Scientist: The target is a bacterial cytidine deaminase: MTDRELIARAAAARERAYAPYSGFSVGAALLTENGNVYEGVNVENASYPVGICAERAAIAAAVSCGERHFAALAVIADSPGVCVPCGMCRQMLVEFPLRRILLANTAGTVRVMTPAELLPCAFGAEALPGKGGQR

The starting design is a 74-residue minibinder: MRELIRAFIEKYPDKGIEVYEYYDEPLERRIIVFMAANPPPEEGEGFMVLGVVNDKLSDAEVERILARFERLLQ

This is the structural model for those sequences.
């Protein structure tokens, strides 16, 4: 399974997103270490905090099928830039370590990124100059 | 639909059009994802997701979607 193939799976899954309030559709494809792919889409709610993100939906599907070891996650959104919910990325890096996170959009250039490139954005404060933990 | 897709790919041999086909079991349809490996110079060295079509679309709808992909390749 190549990165392009996984992104394509996320793009196909995104066609099933439920985003009637924002129109912001997100698809995700989670590759497990067993070689299986689990798809997720965002499911919006009129009360936005109740919504479920595509990334967590994909993880929930994999765990519900008994898989807990993940290799990569692809996320594709309908936005001019790459957008990933910060809380979901942090939870995946802490609870279910991933080697690669692939971020793309459907309106322009695709960005294939490593977890190292995303950690500053995912944690926010670590990207700030002068933070003491950096070596 | 396949004939339209083949014609589209053949029209842009230097853009590196790649297609990925999946059966979407929940909605019982075949989805085809389009990518360009050699996007326009303004997009840099990456690749581009052009978009998707599926086999429930009419030929006219597919043609309109492919026309949008062509605009992205400019």
């Amino acid at each position: 399974m190549t990165d392009r193939e996984l992104i394509a799976r996320a793009a196909a899954a995104r066609e099933r997103a439920y985003a009637p309030y924002s129109g912001f559709s997100v698809g995700a494809a989670l590759l497990t270490e067993n070689g299986n792919v689990y798809e997720g889409v965002n499911v919006e709610n009129a009360s936005y905090p109740v919504g479920i993100c595509a990334e967590r939906a994909a993880i929930a599907a994999a765990v519900s099928c008994g898989e807990r070891h993940f290799a990569a996650l692809a996320v594709i959104a309908d936005s001019p830039g790459v957008c990933v919910p910060c809380g979901m990325c942090r939870q995946m890096l802490v609870e279910f370590p991933l080697r690669r996170i692939l971020l793309a959009n459907t309106a322009g250039t695709v960005r294939v990124m490593t977890p190292a490139e995303l950690l500053p954005c995912a944690f926010g404060a670590e990207a700030l100059p002068g933070k003491g933990g950096q070596r | 639909m396949r004939e339209l897709i083949r014609a589209f790919i053949e029209k842009y041999p230097d853009k590196g059009i790649e297609v990925y086909e999946y059966y979407d079991e929940p909605l019982e349809r075949r989805i085809i994802v389009f990518m360009a490996a050699n996007p326009p110079p303004e997009e840099g060295e990456g690749f581009m997701v052009l978009g998707v079509v599926n086999d429930k679309l009419s030929d006219a709808e597919v043609e309109r979607i492919l026309a949008r992909f062509e605009r992205l390749l400019q």

Where do they meet?

Colleague: Every structure and outcome here is computed, with no experimental check. Three binder strands cover the target helix from R4 to R16. Its small alanines, A8, A11 and A12, lie among charged side chains, with target I76 and V110 nearby.

Scientist: Call the best design so far the parent. Its V33 touches target A8 and A11, M35 and F47 share target R4 and I7, and E43 has no steady partner. Would V33T/M35A/E43Q/F47Y make it a poorer binder?

Colleague: Yes, a far poorer one in the prediction. No reliable pose emerges. Shortening M35 and making position 33 polar may weaken the hydrophobic face.

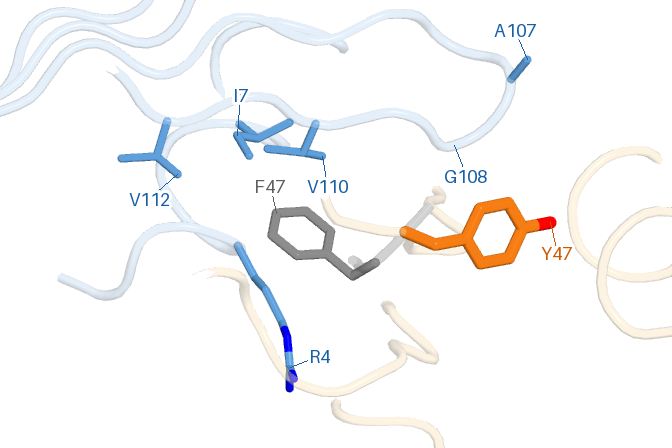
F47Y is shown near target R4, I7 and V110, with the old side chain gray, the new orange and target residues blue. Only one of the repeated predictions is pictured each time, with dashes for its possible hydrogen bonds; the text goes by what most predictions agree on, which may be fewer bonds.

Scientist: M35 covers target R4, I7 and A8, A37 grazes that arginine, and P40 makes no lasting contact. Is M35F/A37L/P40E neutral for binding?

Colleague: Yes, it is predicted to be about neutral, so the parent stays. F35 keeps methionine's partners, suggesting room for another large hydrophobic residue, while L37 and E40 find no steady ones.

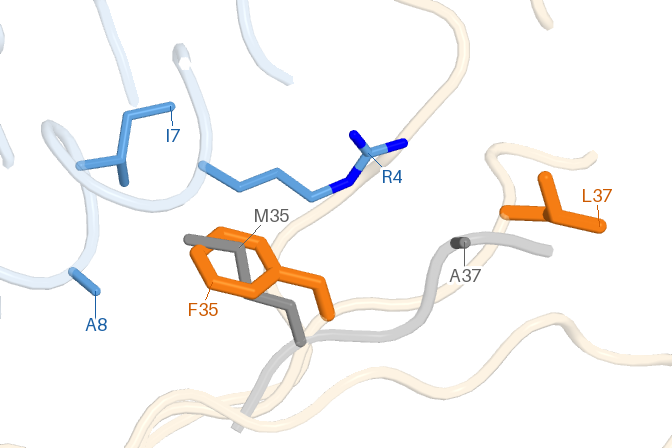
M35F and A37L are shown with target R4, I7 and A8.

Scientist: E18 and D24 form salt bridges with target R4 and R16, and V33 sits in the second strand. Does E18N/D24E/V33P bind less or more avidly than the parent?

Colleague: Far less avidly, by prediction, and its placement is uncertain. Proline lacks the backbone NH used in strand pairing, and N18 loses a charge, so either could contribute.

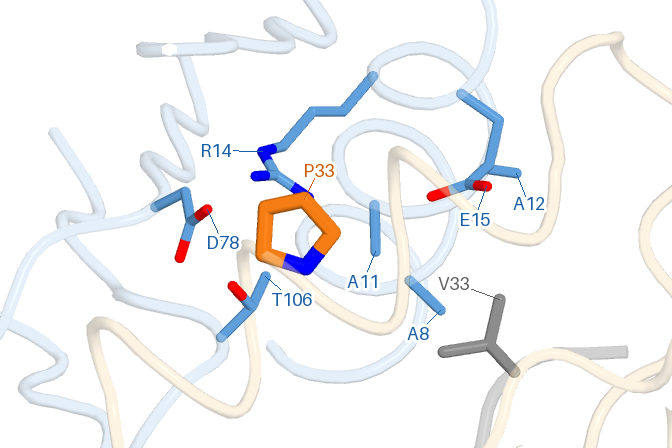
V33P is laid onto the parent's pose near target A8, A11 and A12.

Scientist: D24 and P26 rest against target R16, M35 covers the helix's other end, and E43 is free. After D24A/P26Y/M35S/E43Y, how well does it bind?

Colleague: Probably far less well. The modelled pose shifts, and A24 and S35 lose contact. Y26 hydrogen-bonds to target R16 and Y43 reaches target A107, apparently too little to replace the lost packing and salt bridge.

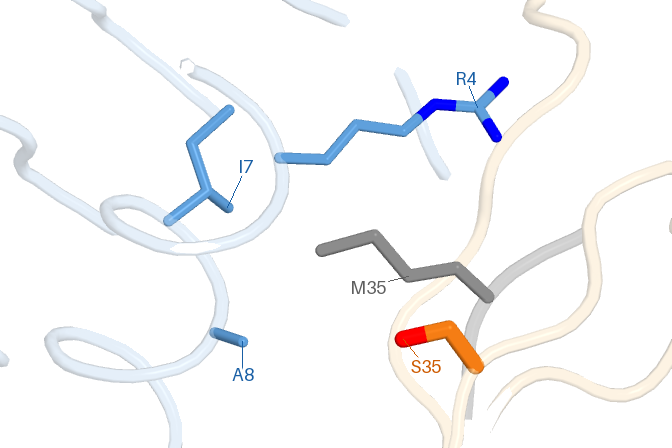
M35S is shown with target R4, I7 and A8.

Scientist: Y20 lies on target E5 and A8, R29 skims target E15 and R16, and F47 meets target R4, I7 and V110. Suppose Y20W/R29I/F47L were present. Would binding be poorer?

Colleague: Yes, it is predicted to be poorer. W20 keeps its partners and I29 has none. L47 gains a backbone hydrogen bond to target V110 but loses target I7, perhaps for lack of a ring.

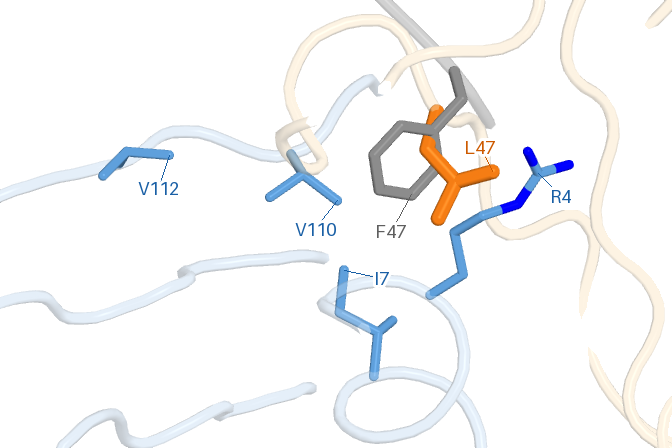
F47L is shown with target R4, I7 and V110.

Scientist: E18 pairs with target R4, and L50 brushes target T106. Y22 covers target A8 and R9 and hydrogen-bonds to the target's E5 backbone. Is E18R/Y22R/L50F neutral?

Colleague: No, it is computed to be highly detrimental, with no dependable pose. The new arginines may be repelled by target R4 and R9.

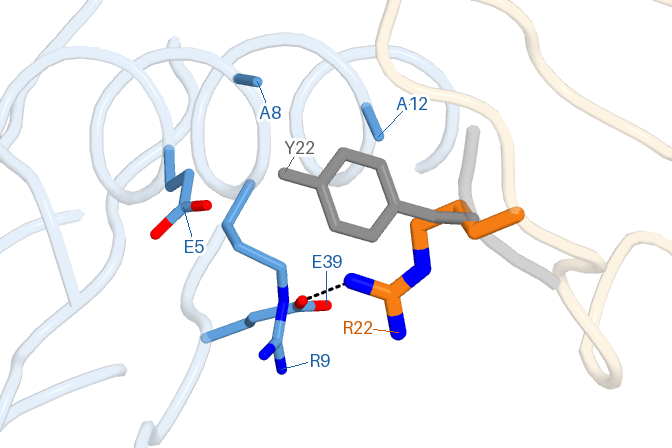
Y22R is shown with target E5, A8 and R9.

Scientist: A37 and P40 make little or no contact, F47 spans target R4, I7 and V110, and V52 touches target E15. Does A37D/P40H/F47Y/V52T bind less or more avidly?

Colleague: More avidly, the prediction says, and it becomes the parent. T52 hydrogen-bonds to target E15 and touches target A11, plausibly because threonine offers both a hydroxyl and a methyl. Y47 keeps the ring's partners, while D37 and H40 have no steady ones. Y22 trades its hydrogen bond for contact with target A12. No substitution can take sole credit.

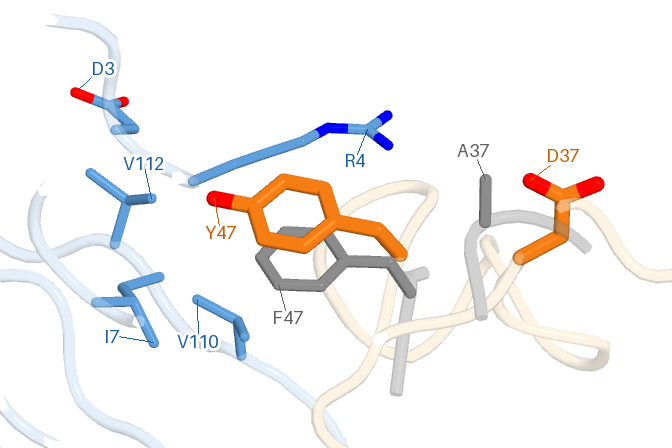
F47Y and A37D are shown with target R4, I7 and V110.

Scientist: Y22 now covers target A8, R9 and A12, while M35 and Y47 share target R4 and I7. How well does Y22F/M35F/Y47F bind?

Colleague: Less well than the parent, as modelled. All three phenylalanines keep the previous partners, so the contacts don't explain it.

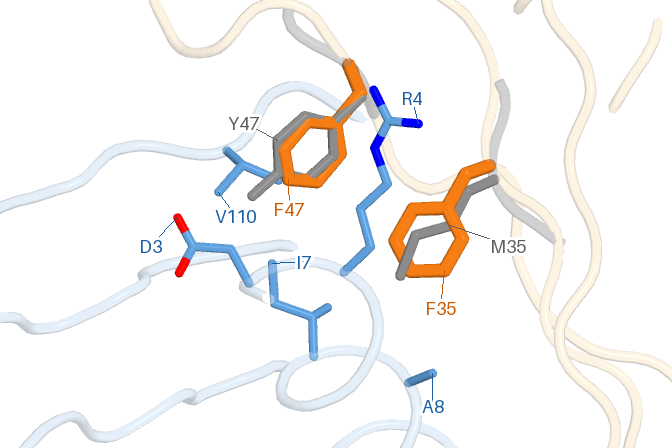
Y47F and M35F are shown with target R4, I7, A8 and V110.

Scientist: I31 touches target A12 and E15, N38 grazes target T109, and E45 and Y47 both meet target V110. Would I31Y/N38Y/E45W/Y47M give a poorer binder?

Colleague: Yes, a far poorer one is expected. Y31 keeps its partners, Y38 lies on target G108 and T109, and W45 reaches target D3, I7 and L102. However, M47 loses target I7 and Y22 loses target A8. Extra loop contacts may come at the strands' expense.

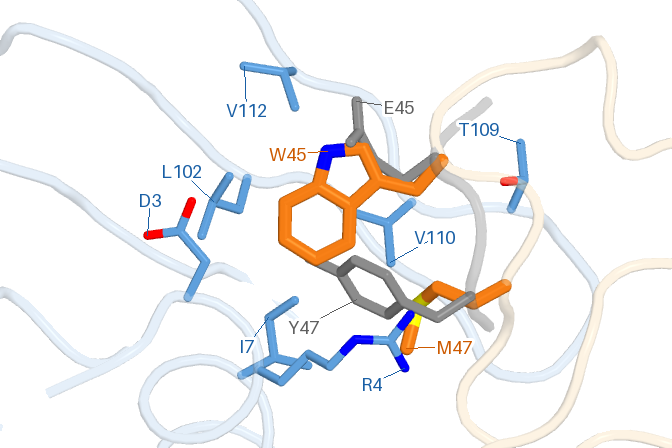
E45W and Y47M are shown with target I7, L102 and V110.

Scientist: D24 pairs with target R16, L27 touches target E15 and R16, and R29 just reaches that glutamate. Is D24F/L27K/R29W neutral?

Colleague: Yes, roughly neutral in the prediction, and it isn't kept. K27 loses contact, but F24 and W29 both lie against target R16. Aromatic packing on arginine may offset the lost salt bridge.

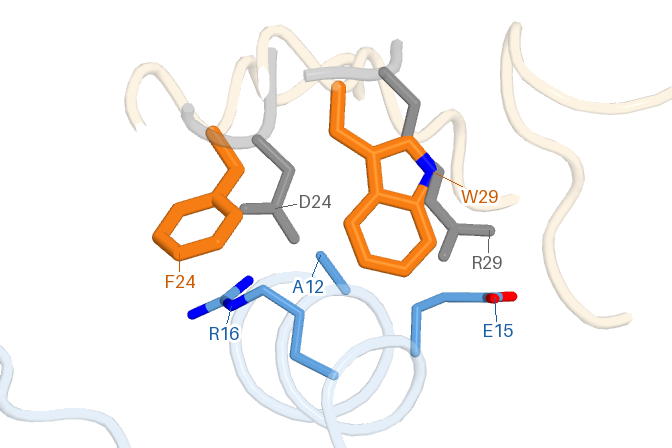
D24F and R29W are shown with target E15 and R16.

Scientist: Y20 and Y22 share target A8, while G44 and G51 skim target V110 and T106, respectively. Does Y20H/Y22L/G44M/G51T bind less or more avidly?

Colleague: Far less avidly, as computed. H20 adds target R4, but L22 loses target A12, and E45 lets go of target V110. M44 and T51 make no steady contact. Smaller side chains on the first strand, or the loss of flexible glycines, could spoil the fit.

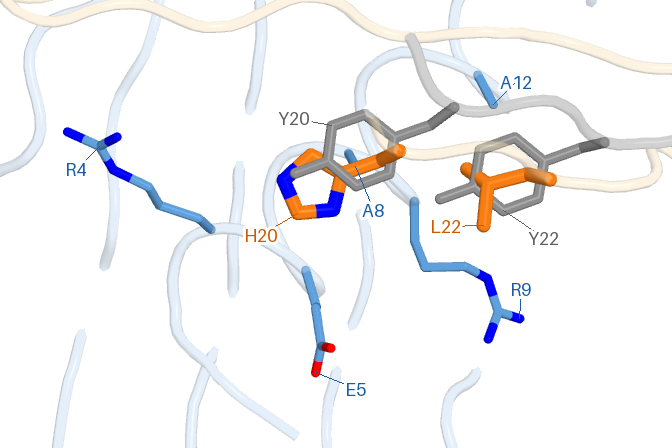
Y22L and Y20H are shown with target E5, A8, R9 and A12.

Scientist: I31 rests on target A12 and E15, R29 and N54 brush that glutamate, and R68 has no target partner. After R29Y/I31L/N54R/R68K, how well does it bind?

Colleague: Predicted binding is weaker. The contacts are essentially unchanged and offer no explanation.

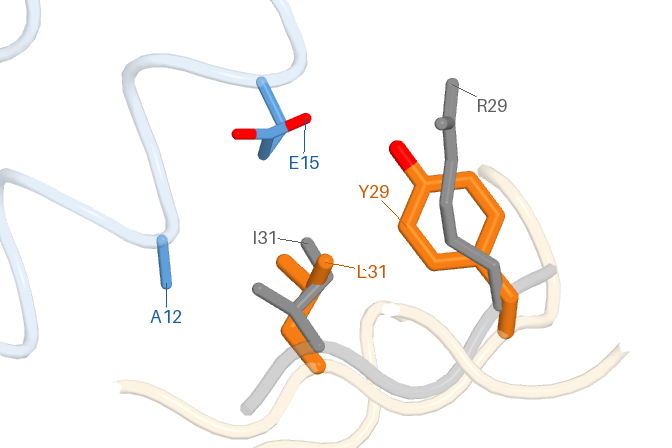
I31L and R29Y are shown with target A12 and E15.

Scientist: D24 pairs with target R16, and E45 has a backbone hydrogen bond to target V110. M48 and G51 graze the target's T106 to T109 loop. Suppose D24T/E45F/M48H/G51T were present. Would binding suffer?

Colleague: Yes, severely, in the prediction. The salt bridge and hydrogen bond both go. H48 reaches target V110, but Y47 loses target R4 and I7, and L50 replaces V49 against target I76, suggesting a displaced third strand.

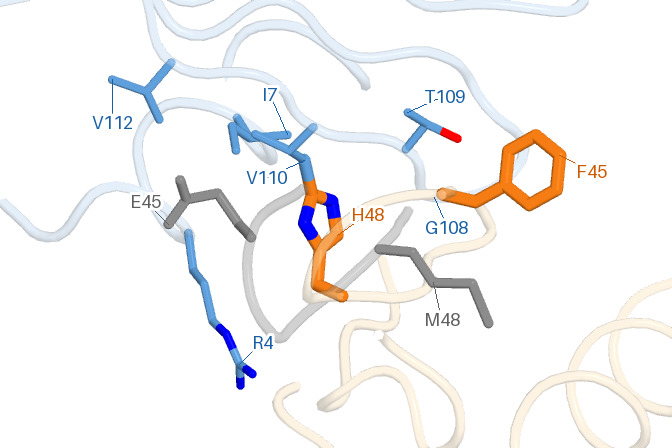
M48H and E45F are shown with target G108, T109 and V110.

Scientist: Y22 covers target A8, R9 and A12, Y47 covers target R4, I7 and V110, and loop residue G46 is free. Is Y22F/G46P/Y47F neutral?

Colleague: No, it is predicted to be beneficial, and this mutant becomes the parent. Both rings keep their partners, P46 brushes target R4, and M48 settles on target G108. The same two phenylalanines fare worse alongside M35F, so the difference lies in adding proline, keeping methionine, or both. Proline may stiffen the loop.

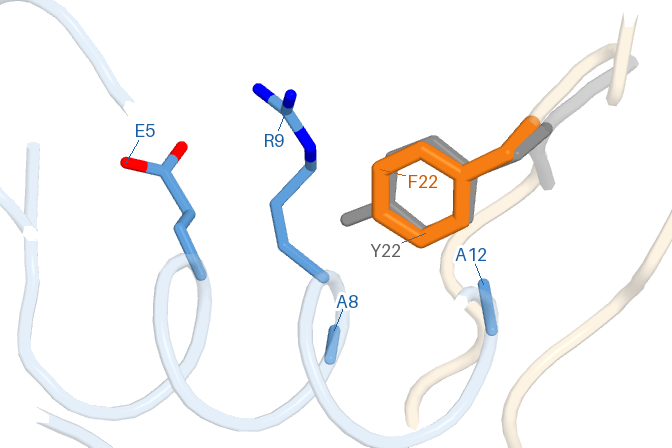
Y22F is shown with target A8, R9 and A12.

Scientist: D24 still pairs with target R16, and M35 spans target R4, I7 and A8. E28 is free and P46 hardly makes contact. Does D24N/E28R/M35I/P46G bind less or more avidly?

Colleague: Far less avidly, by prediction. N24 loses the salt bridge, I35 keeps only target R4, and R28 finds no partner. Isoleucine may lack methionine's reach, and glycine may loosen the loop.

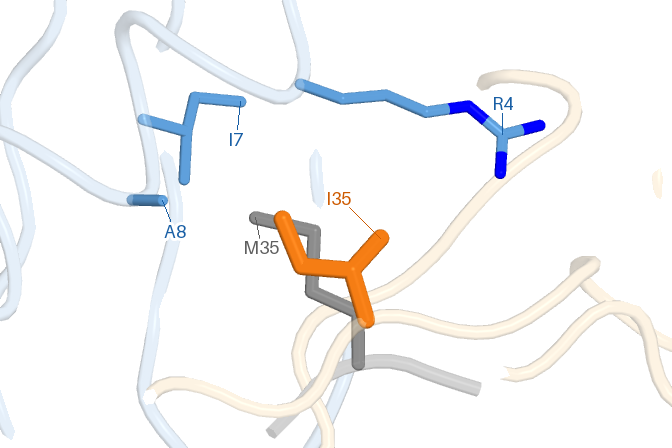
M35I is shown with target R4, I7 and A8.

Scientist: F22 and I31 share target A12, E45 touches target V110 and V112, and T52 hydrogen-bonds to target E15. How well does F22Y/I31P/E45D/T52F bind?

Colleague: Probably far less well, and no convincing pose is predicted. Tyrosine at 22 serves earlier parents, so likelier causes are proline within a strand and a bulky ring replacing threonine.

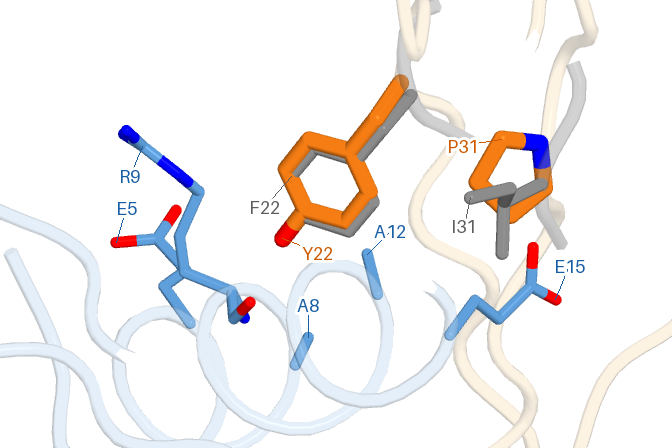
F22Y and I31P are shown with target A8, R9, A12 and E15.

Scientist: Y20 meets target E5 and A8, L27 meets target R16, V33 faces the target's three alanines, and E45 lies on target V110 and V112. Would Y20L/L27R/V33Y/E45Y make a poorer binder?

Colleague: Yes, a far poorer one as modelled, without a trustworthy pose. Tyrosine at 33 may be too large where the sheet approaches the helix.

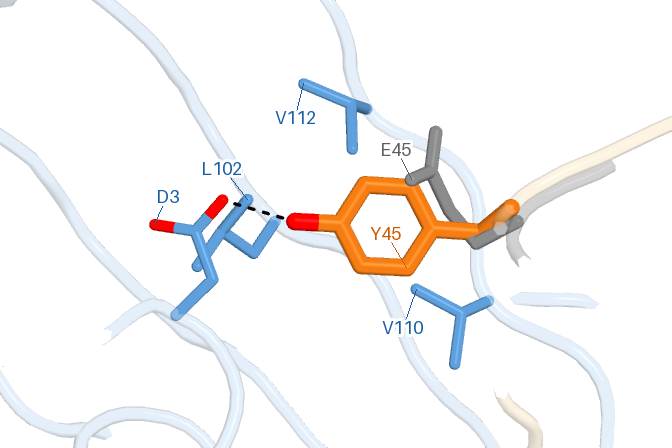
E45Y is shown with target L102, V110 and V112.

Scientist: Which design is best overall?

Colleague: The one carrying Y22F/A37D/P40H/G46P/V52T, with position 47 back to phenylalanine. It has a confidently modelled interface and is predicted to bind far better than the start: MRELIRAFIEKYPDKGIEVYEFYDEPLERRIIVFMADNPHPEEGEPFMVLGTVNDKLSDAEVERILARFERLLQ

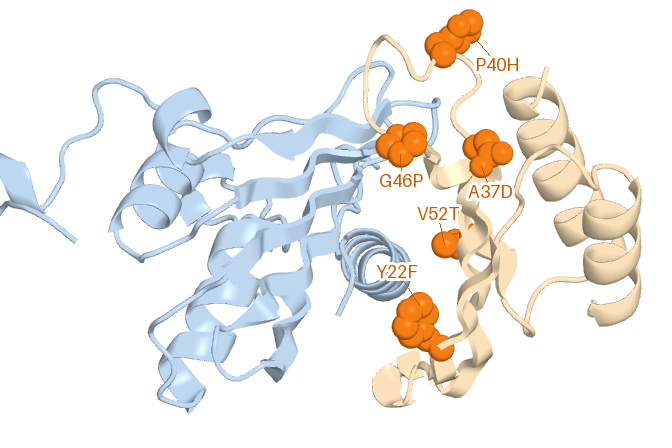
The final complex is shown with the target pale blue, the binder pale orange and side chains differing from the start as orange spheres.

Scientist: What does this target want from a binder?

Colleague: The predictions favor a hydrophobic sheet over the target's alanines, with aromatic rings at 20 and 22, compact V33 and branched I31. Methionine at 35 and a ring at 47 cover target R4 and I7, while V49 meets target I76. Around these, they favor polar partners: E18 for target R4, D24 for target R16, and R29, T52 and N54 for target E15. Aromatic packing on target R16 also seems tolerated. In the loop, the favored design has E45 against target V110 and V112, followed by proline.

Because the substitutions come in groups, the warnings are inferences. They argue against proline in the second strand, bulk at 33, short side chains at 35, and positive charges facing the target's arginines. Extra contacts at the edge seem unable to make up for disturbed central packing.